User: The target is the DUF86 domain-containing protein.

Target sequence: MESTLKEEILDKFLQLSESISIIEDRCKNIQNVDDFLLSPWGMTVLDACIMRIQVIGETIKAIDDKTQRSFFKDYPQVPWAKVIGLRNIISHEYANIDYEIIWVVITKHLPPLKETVENIIKDLS

Starting minibinder sequence: SEEARRQARQVRYLRYAFRRKAAELGNFEVARRLVQRIDPELVAGDPDLAEALREAQEGAEAGDEERFYAALRRFMELLESR

Here is the predicted structure of the unmutated complex.
């Protein structure tokens, strides 16, 4: 892999790791979907998490495009196409967001993604 | 305005929360605990919602089931109409 491309991809994976860490930190006092929905503070956390989940999906798509869909084949433990699809979970209208899905993404899917992202960072370093 | 959009979003989140809990609202102790967790700031910009919520929270605090459900019914109707 070209040195310039490798540096660009590494920077994006560092951004991914940071985005996931921020979500985890913001949610440290959130125990269930109700905690997002019954206070202005919880709703602010939810909005921030939704935005960062979209950014994560966009960043992964950018990596996939730059590597002509070849990079992630070496890391099949993550369903990269589904993670990229998270960009579309939220409409501009906000009308049909399923907040249970957001909670499942944060609690069930982000931790193993972060583990793989950290391994990728180590492999590229 | 951004204030109006924030208010509308907060009402939408509350409506989602009540729809999610609909089966449990018939239990007075469950419903009163849910309603007492609601931060009144979420509806401060809507006088009708704020009044209905305050009345429901007062009924919940007093343990007055009839008063509580009358206010909660009105609150939920207002949420659905927004």

Expert: All structures and binding effects discussed here are computed predictions, not measurements.

User: How does a binder with Leu42Gln stack up against the starting sequence?

Expert: Far behind it in predicted binding. Leu42, in a binder loop, rests against the target's Leu38, Ser39, Pro40 and Met43. With glutamine, the binder has no reliable placement, possibly because a polar amide suits this largely nonpolar patch poorly. The start remains the parent sequence.

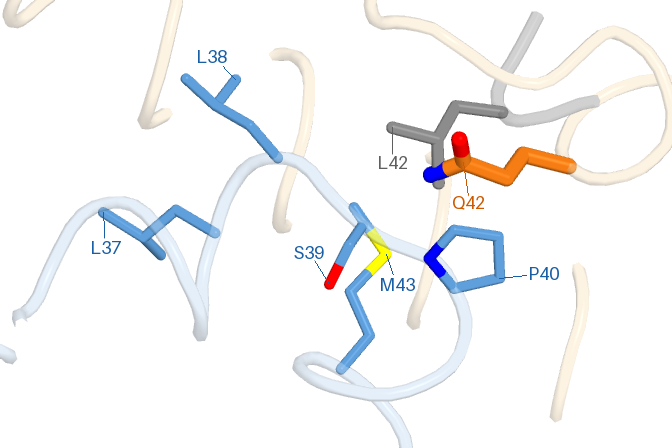
Leu42Gln beside target Leu38, Ser39, Pro40 and Met43, with the old side chain gray, the new one orange and target residues blue. These views use one predicted model apiece and draw its polar contacts as dashes; only those that persist from model to model count as bonds in the text.

User: Could Arg20Asn with Asp39Ile boost affinity for the target?

Expert: No, the pair is predicted to reduce it. Arg20, on the binder's first helix, touches target Val33 and forms salt bridges with target Asp34 and Glu100. The binder's loop residue Asp39 lies against target Ser39 and Pro40, and its backbone hydrogen-bonds to that of target Leu38. This candidate cannot be placed with confidence. Losing arginine's charge is a plausible cause, but either replacement could be responsible.

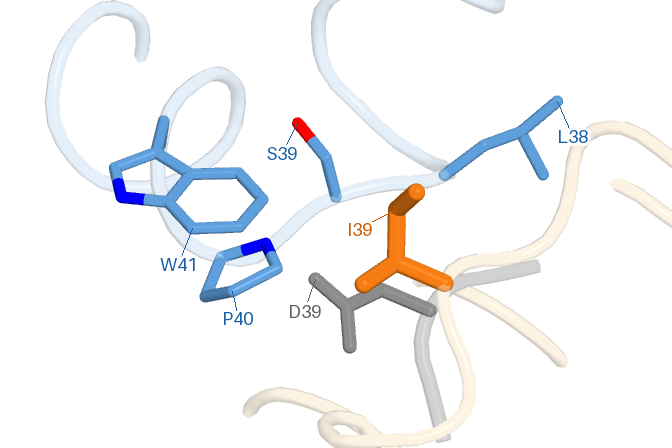
Asp39Ile beside target Leu38, Ser39, Pro40 and Trp41.

User: Should I expect Tyr13Phe to boost binding?

Expert: No, expect about the same binding. Tyr13, on the binder's first helix, nestles among target Leu37, Met43, Leu46 and Tyr99 and hydrogen-bonds to target Asp47. Phenylalanine gives up that bond, keeps the packing and adds target Tyr94, while binder Arg20 leaves target Val33. The ring seems to matter more than the hydroxyl. The parent sequence keeps tyrosine.

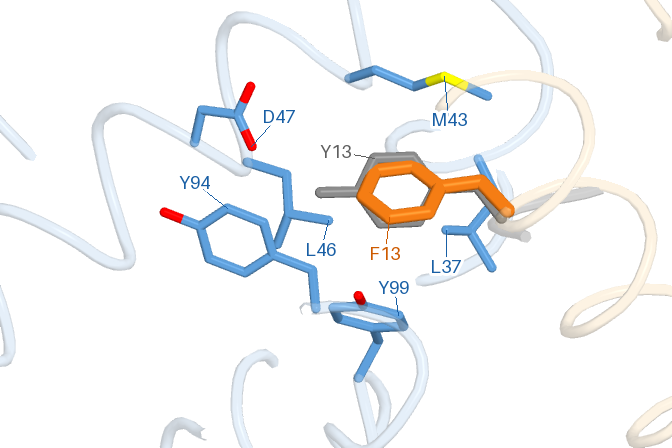
Tyr13Phe among target Leu37, Met43, Leu46, Asp47, Tyr94 and Tyr99.

User: Give me a call on Leu34Tyr: keep, cut, or indifferent?

Expert: Keep; predicted binding improves. Leu34, on the binder's second helix, contacts only target Leu38. Tyrosine preserves that contact and also reaches target Asp34, packing against it and forming a hydrogen bond. A ring tipped with a hydroxyl probably suits this boundary between nonpolar and acidic surface. This candidate becomes the parent sequence.

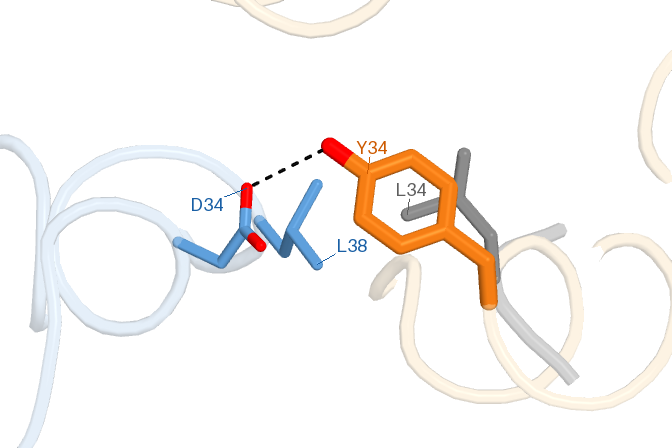
Leu34Tyr beside target Asp34 and Leu38.

User: If the parent sequence acquires Ala17Ser and Asp39Leu, which way does binding move?

Expert: Sharply downward, by prediction. Serine on the binder's first helix touches target Leu37 as alanine does, and leucine retains the loop contacts of Asp39. Elsewhere, binder Tyr34 lets go of target Asp34, and binder Tyr16 loses a hydrogen bond to the backbone of target Glu100, although binder Arg37 gains a salt bridge to target Asp34. Those losses may contribute, but the contacts at the replaced positions do not explain the drop.

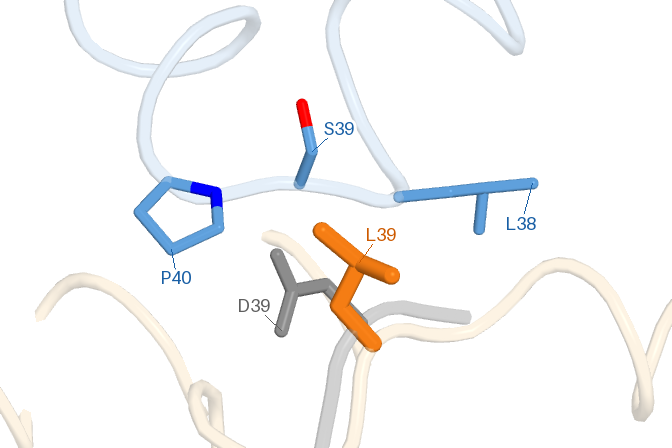
Asp39Leu beside target Leu38, Ser39 and Pro40.

User: What is your verdict on Arg9Glu with Asp39Pro: a help, a hindrance, or neither?

Expert: A major hindrance to predicted binding. Arg9, on the binder's first helix, forms a salt bridge with target Asp47 in the parent sequence, whereas this candidate yields no dependable complex. Glutamate could repel that aspartate, and proline, which restricts the backbone and lacks an amide hydrogen, could disturb the loop's bond to target Leu38. Their effects cannot be separated here.

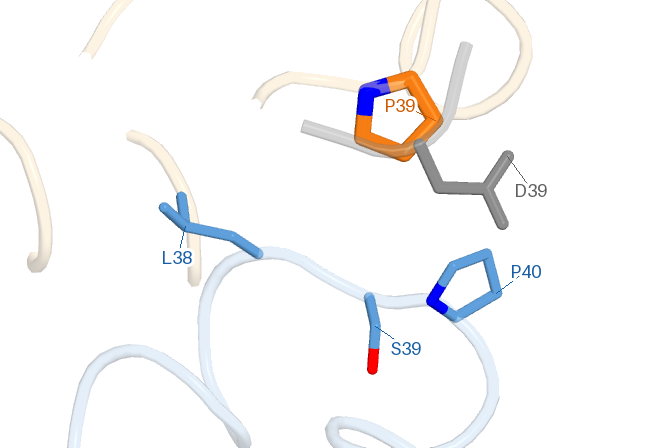
Asp39Pro beside target Leu38, Ser39 and Pro40.

User: How does Lys21Glu compare with the parent sequence on binding?

Expert: It is predicted to fall far behind. Lys21, on the binder's first helix, pairs with target Asp34. With glutamate, the binder's position becomes uncertain. A likely reason is that the replacement brings a negative charge up to an already acidic surface.

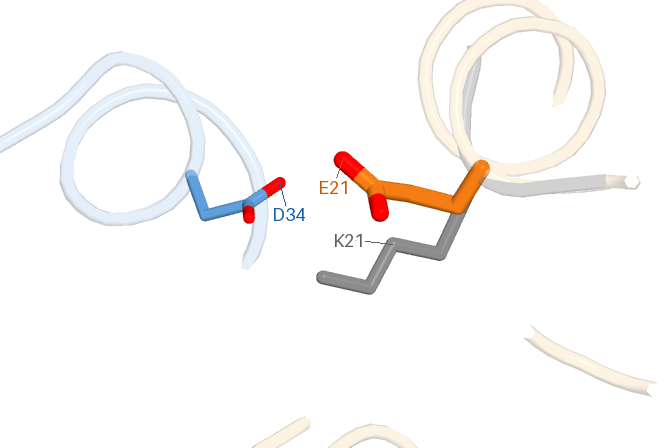
Lys21Glu near target Asp34, with the candidate laid onto the earlier design's pose.

User: Could Arg9Ala strengthen binding?

Expert: No, binding is expected to stay level. Alanine gives up the salt bridge to target Asp47 and makes no lasting contact of its own, so that bridge appears dispensable. Its loss alone is therefore unlikely to explain the result for Arg9Glu with Asp39Pro. The parent sequence keeps Arg9.

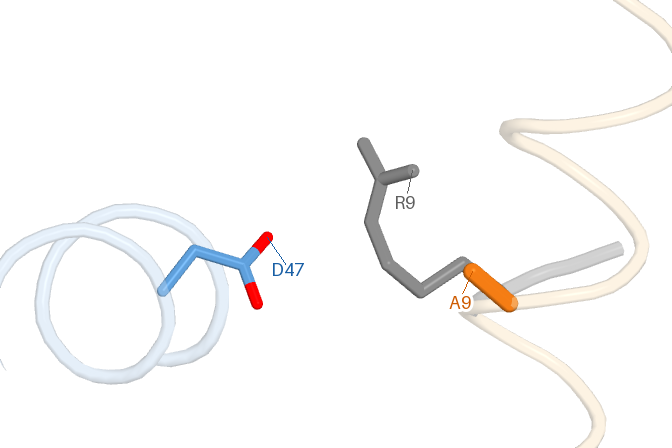
Arg9Ala near target Asp47.

User: Should I expect a boost from Arg20Glu with Asp39Leu?

Expert: No, expect a steep decline. No convincing bound arrangement emerges. Glutamate would face target Asp34 and Glu100, the partners of binder Arg20, plausibly turning attraction into repulsion. However, Asp39Leu also appears in an earlier candidate that fares badly, so the charge reversal cannot take all the blame.

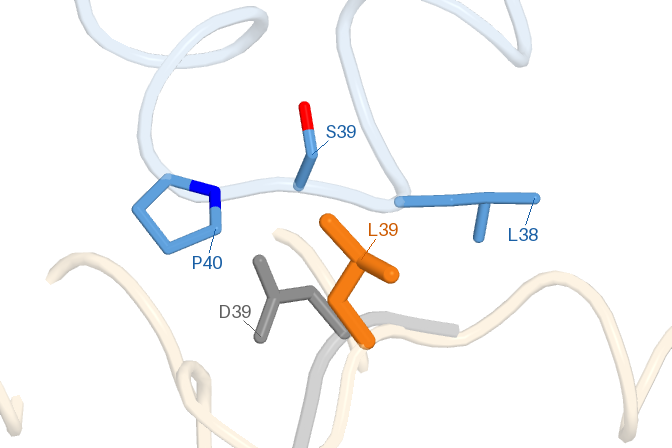
Asp39Leu next to target Leu38, Ser39 and Pro40.

User: Keep, cut, or indifferent on Leu42Asn?

Expert: Cut; modelled binding worsens. Asparagine still touches target Ser39, Pro40 and Met43, but trades leucine's packing against target Leu38 for a hydrogen bond to its backbone. Binder Lys21 also loses its salt bridge to target Asp34. Together with the glutamine result, this suggests that the patch disfavors polar amides, even one that finds a bonding partner.

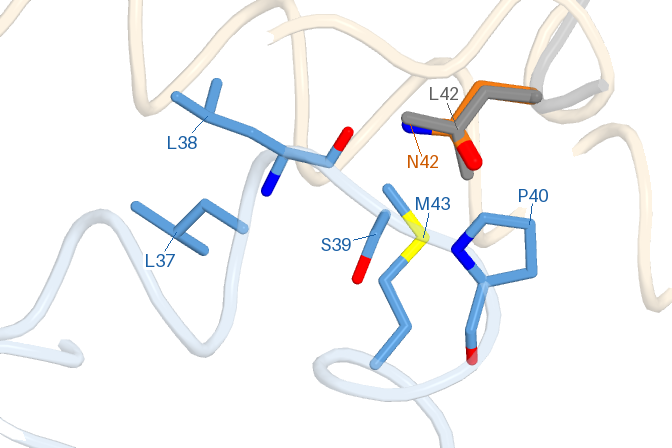
Leu42Asn beside target Leu38, Ser39, Pro40 and Met43.

User: Suppose the parent sequence takes on Arg9Tyr. Where does binding go?

Expert: Probably nowhere; the prediction is flat. Tyrosine replaces the salt bridge to target Asp47 with a hydrogen bond and packing against the same residue. Since arginine, alanine and tyrosine perform alike, binder position 9 seems to contribute little, and the replacement is not carried forward.

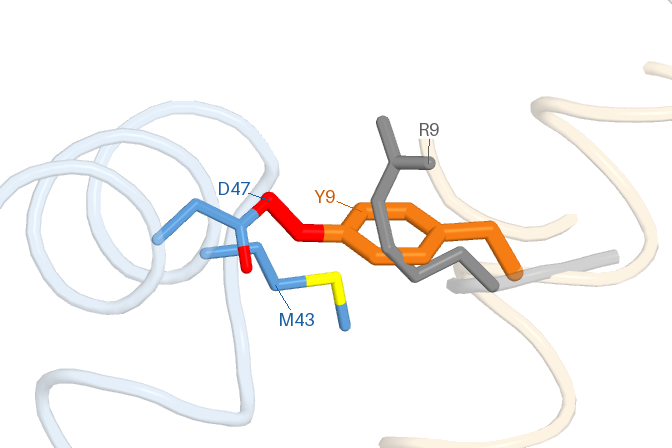
Arg9Tyr near target Met43 and Asp47.

User: Is Tyr13Arg with Leu14Asn a help, a hindrance, or neither?

Expert: A severe hindrance, as computed. In the parent sequence, Tyr13 covers the target's hydrophobic patch around Leu37, Met43, Leu46 and Tyr99, while its helix neighbor Leu14 only grazes target Leu37, Leu38 and Met43. The candidate has no trustworthy placement. Charged and polar side chains are probably poor partners for this surface, though neither replacement is tested alone.

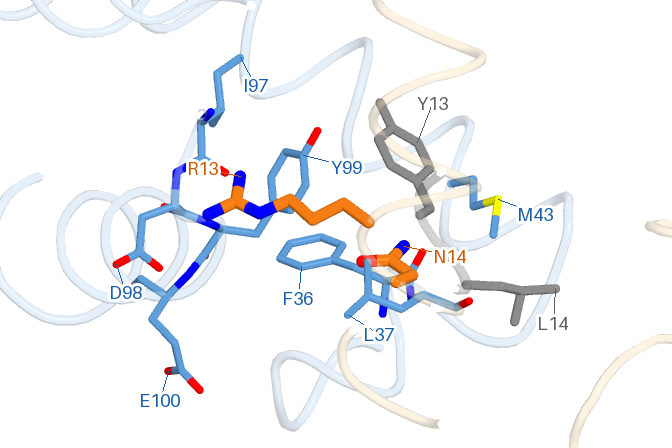
Tyr13Arg and Leu14Asn near target Leu37, Met43 and Tyr99, with the candidate laid onto the earlier design's pose.

User: How does Tyr16Leu with Lys21Leu stack up against the parent sequence?

Expert: Far behind it, according to the prediction. Tyr16, on the binder's first helix, leans on target Leu37 and Tyr99 and hydrogen-bonds to target Asp98 and the backbone of target Tyr99 and Glu100. Leucines can supply neither those bonds nor the salt bridge from binder Lys21 to target Asp34. Either loss might help explain why no clear binding mode appears.

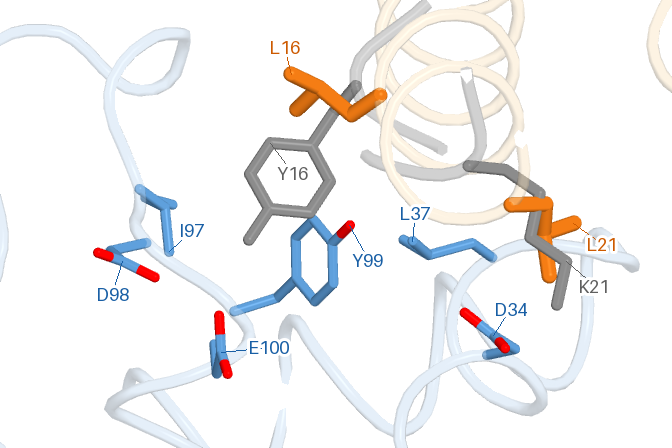
Tyr16Leu and Lys21Leu near target Asp34, Leu37, Asp98, Tyr99 and Glu100.

User: Could Arg12Glu raise affinity?

Expert: No, predicted affinity stays about level. Arg12, on the binder's first helix, has no persistent target contact in the parent sequence, and glutamate merely brushes target Tyr99. Binder Arg37 gains a salt bridge to target Asp34 without evident benefit. The position is probably peripheral enough to tolerate either charge, and Arg12 stays.

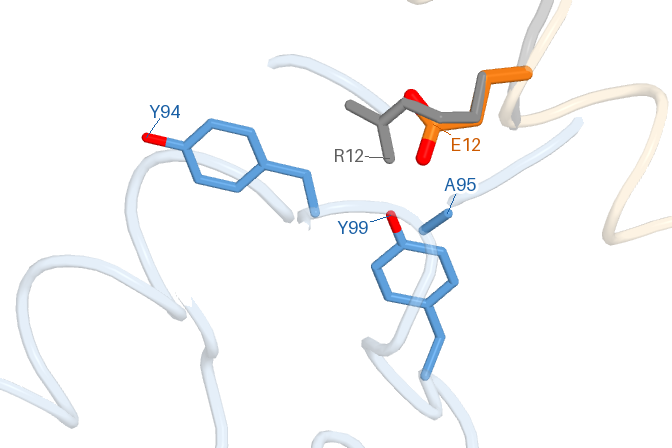
Arg12Glu near target Tyr94, Ala95 and Tyr99.

User: Should I expect Ile38Val to boost binding?

Expert: Yes, a boost is predicted. At this binder loop position, isoleucine and valine both just skim target Leu38, so the contacts do not explain the gain. Valine keeps the branched, nonpolar character with one carbon fewer. It joins Tyr34 in the parent sequence.

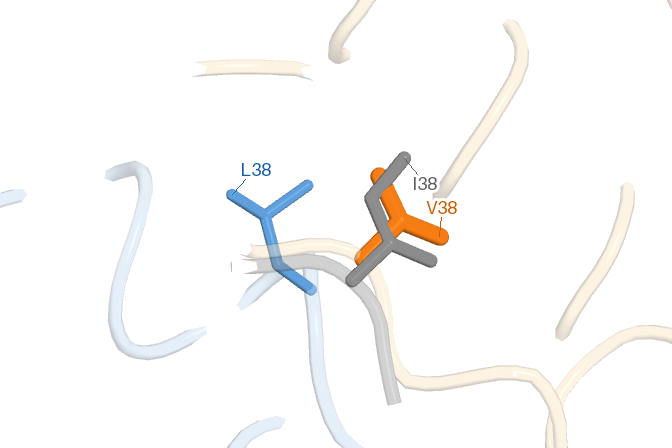
Ile38Val near target Leu38.

User: What is your call on Tyr16Ile: keep, cut, or indifferent?

Expert: Cut; computed binding weakens. Isoleucine retains only the packing against target Tyr99. Gone are the contacts with target Leu37 and Asp98 and the hydrogen bonds to the target's Asp98 to Glu100 stretch. This lone replacement suggests that the site needs tyrosine's reach, its hydroxyl, or both.

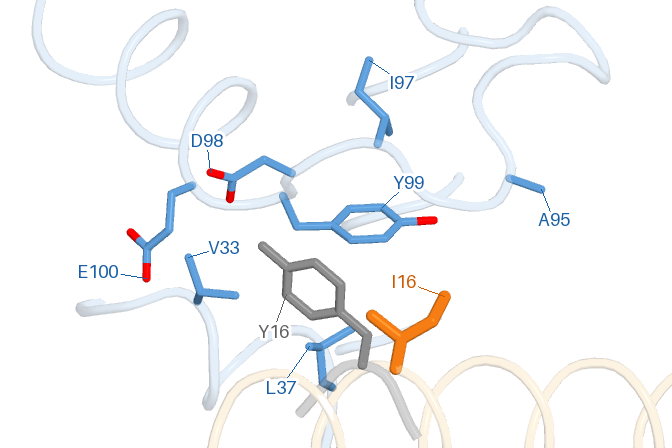
Tyr16Ile beside target Leu37, Asp98, Tyr99 and Glu100.

User: If the parent sequence acquires Tyr16Phe and Arg20Leu, which direction does binding move?

Expert: A long way downward, in the prediction. The candidate lacks a credible bound position. Phenylalanine keeps the ring of binder Tyr16 but drops its hydrogen-bonding hydroxyl, and leucine cannot reproduce the salt bridges from binder Arg20 to target Asp34 and Glu100. Stripping these neighboring polar contacts is the likely cause, with each replacement's share unknown.

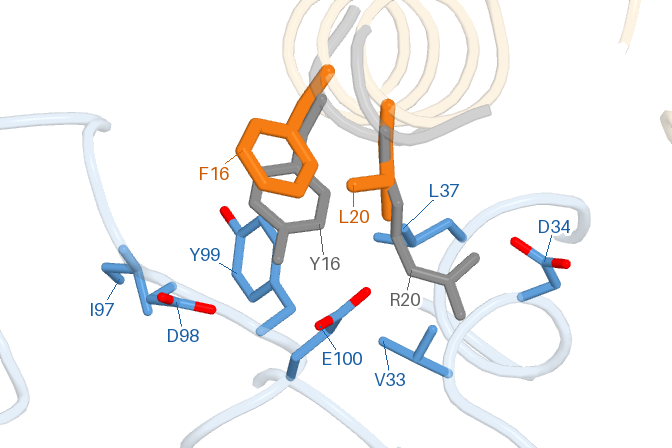
Tyr16Phe and Arg20Leu near target Val33, Asp34, Asp98, Tyr99 and Glu100.

User: Your verdict on Gln10Arg with Leu42Ala: a help, a hindrance, or neither?

Expert: A help to predicted binding. Gln10, on the binder's first helix, touches target Met43, and the longer arginine reaches target Pro40 too. Alanine in the loop keeps target Pro40 and Met43 while releasing Leu38 and Ser39. Binder Arg12 now meets target Ala95, and binder Leu14 settles against target Leu38. A smaller, still nonpolar residue at 42 may let the helix sit closer, but neither replacement can be credited alone. Both enter the parent sequence.

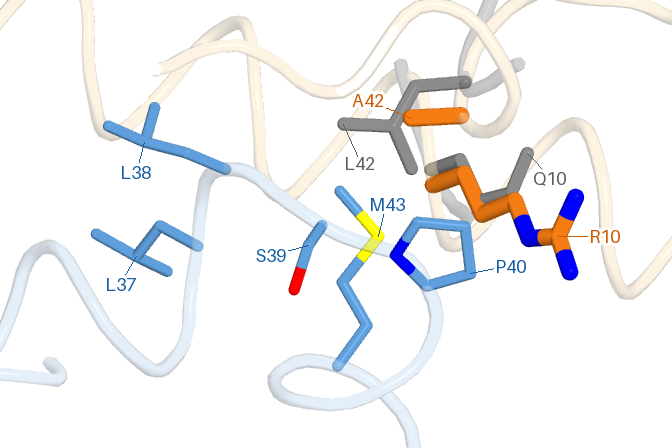
Gln10Arg and Leu42Ala beside target Leu38, Ser39, Pro40 and Met43.

User: How does Tyr34Ile with Ala42Leu compare with the parent sequence?

Expert: Its modelled binding is far behind. Isoleucine has no stable target contact, forfeiting tyrosine's hold on target Asp34 and Leu38. Leucine regains target Leu38 and Ser39, but binder Arg10 loses target Pro40 and binder Leu14 loses target Leu38. A restored salt bridge from binder Lys21 to target Asp34 does not compensate. The earlier gain from Leu34Tyr suggests that removing tyrosine matters, although the bulkier residue at 42 may contribute. Neither is kept.

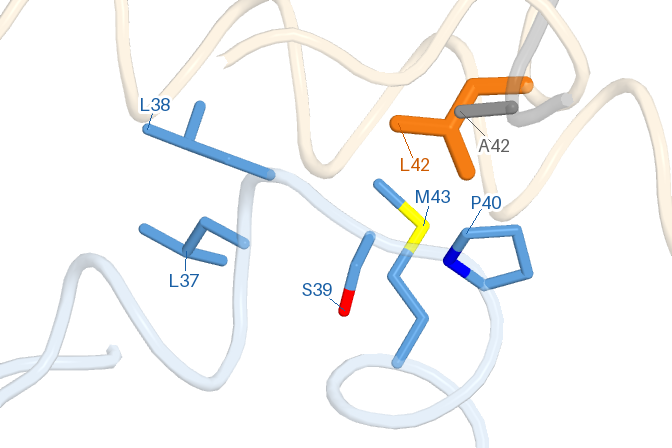
Ala42Leu beside target Leu38, Ser39, Pro40 and Met43.

User: Which candidate ranks highest overall?

Expert: The one carrying Gln10Arg, Leu34Tyr, Ile38Val and Leu42Ala, which is predicted to bind far better than the start and has a confidently modelled interface.

Its sequence: SEEARRQARRVRYLRYAFRRKAAELGNFEVARRYVQRVDPEAVAGDPDLAEALREAQEGAEAGDEERFYAALRRFMELLESR

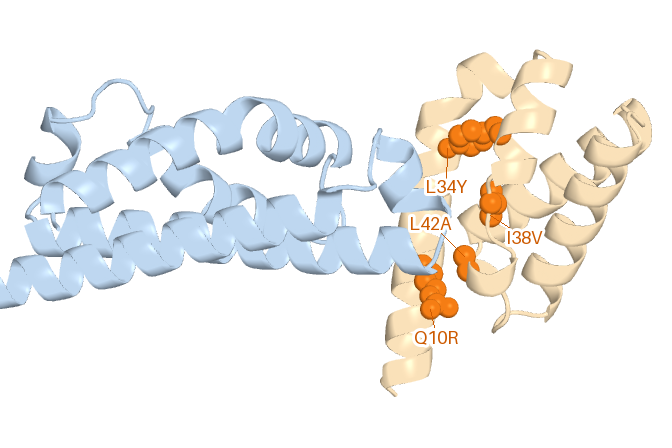
The whole final complex, with the target pale blue, the binder pale orange and side chains that differ from the start as orange spheres.

User: What does this target want from a binder?

Expert: The predictions favor nonpolar cover for the target's Leu37, Leu38, Pro40 and Met43, bordered by partners for its acidic residues. On the binder, that means an aromatic ring at 13, tyrosine at 16 to bond with the target's Asp98 to Glu100 stretch, and tyrosine at 34 to span target Asp34 and Leu38. In the binder loop, they favor valine at 38 and a nonpolar residue at 42, with alanine doing best in combination with arginine at 10. Binder Arg20 and Asp39 look worth preserving, though the evidence comes only from paired replacements. Binder positions 9 and 12 appear more forgiving.

The predictions disfavor polar amides at binder position 42, aliphatic substitutes for the tyrosines at 16 and 34, and making 13 and 14 charged or polar together. They also argue against negative charge facing target Asp34, at binder position 21 and probably at 20.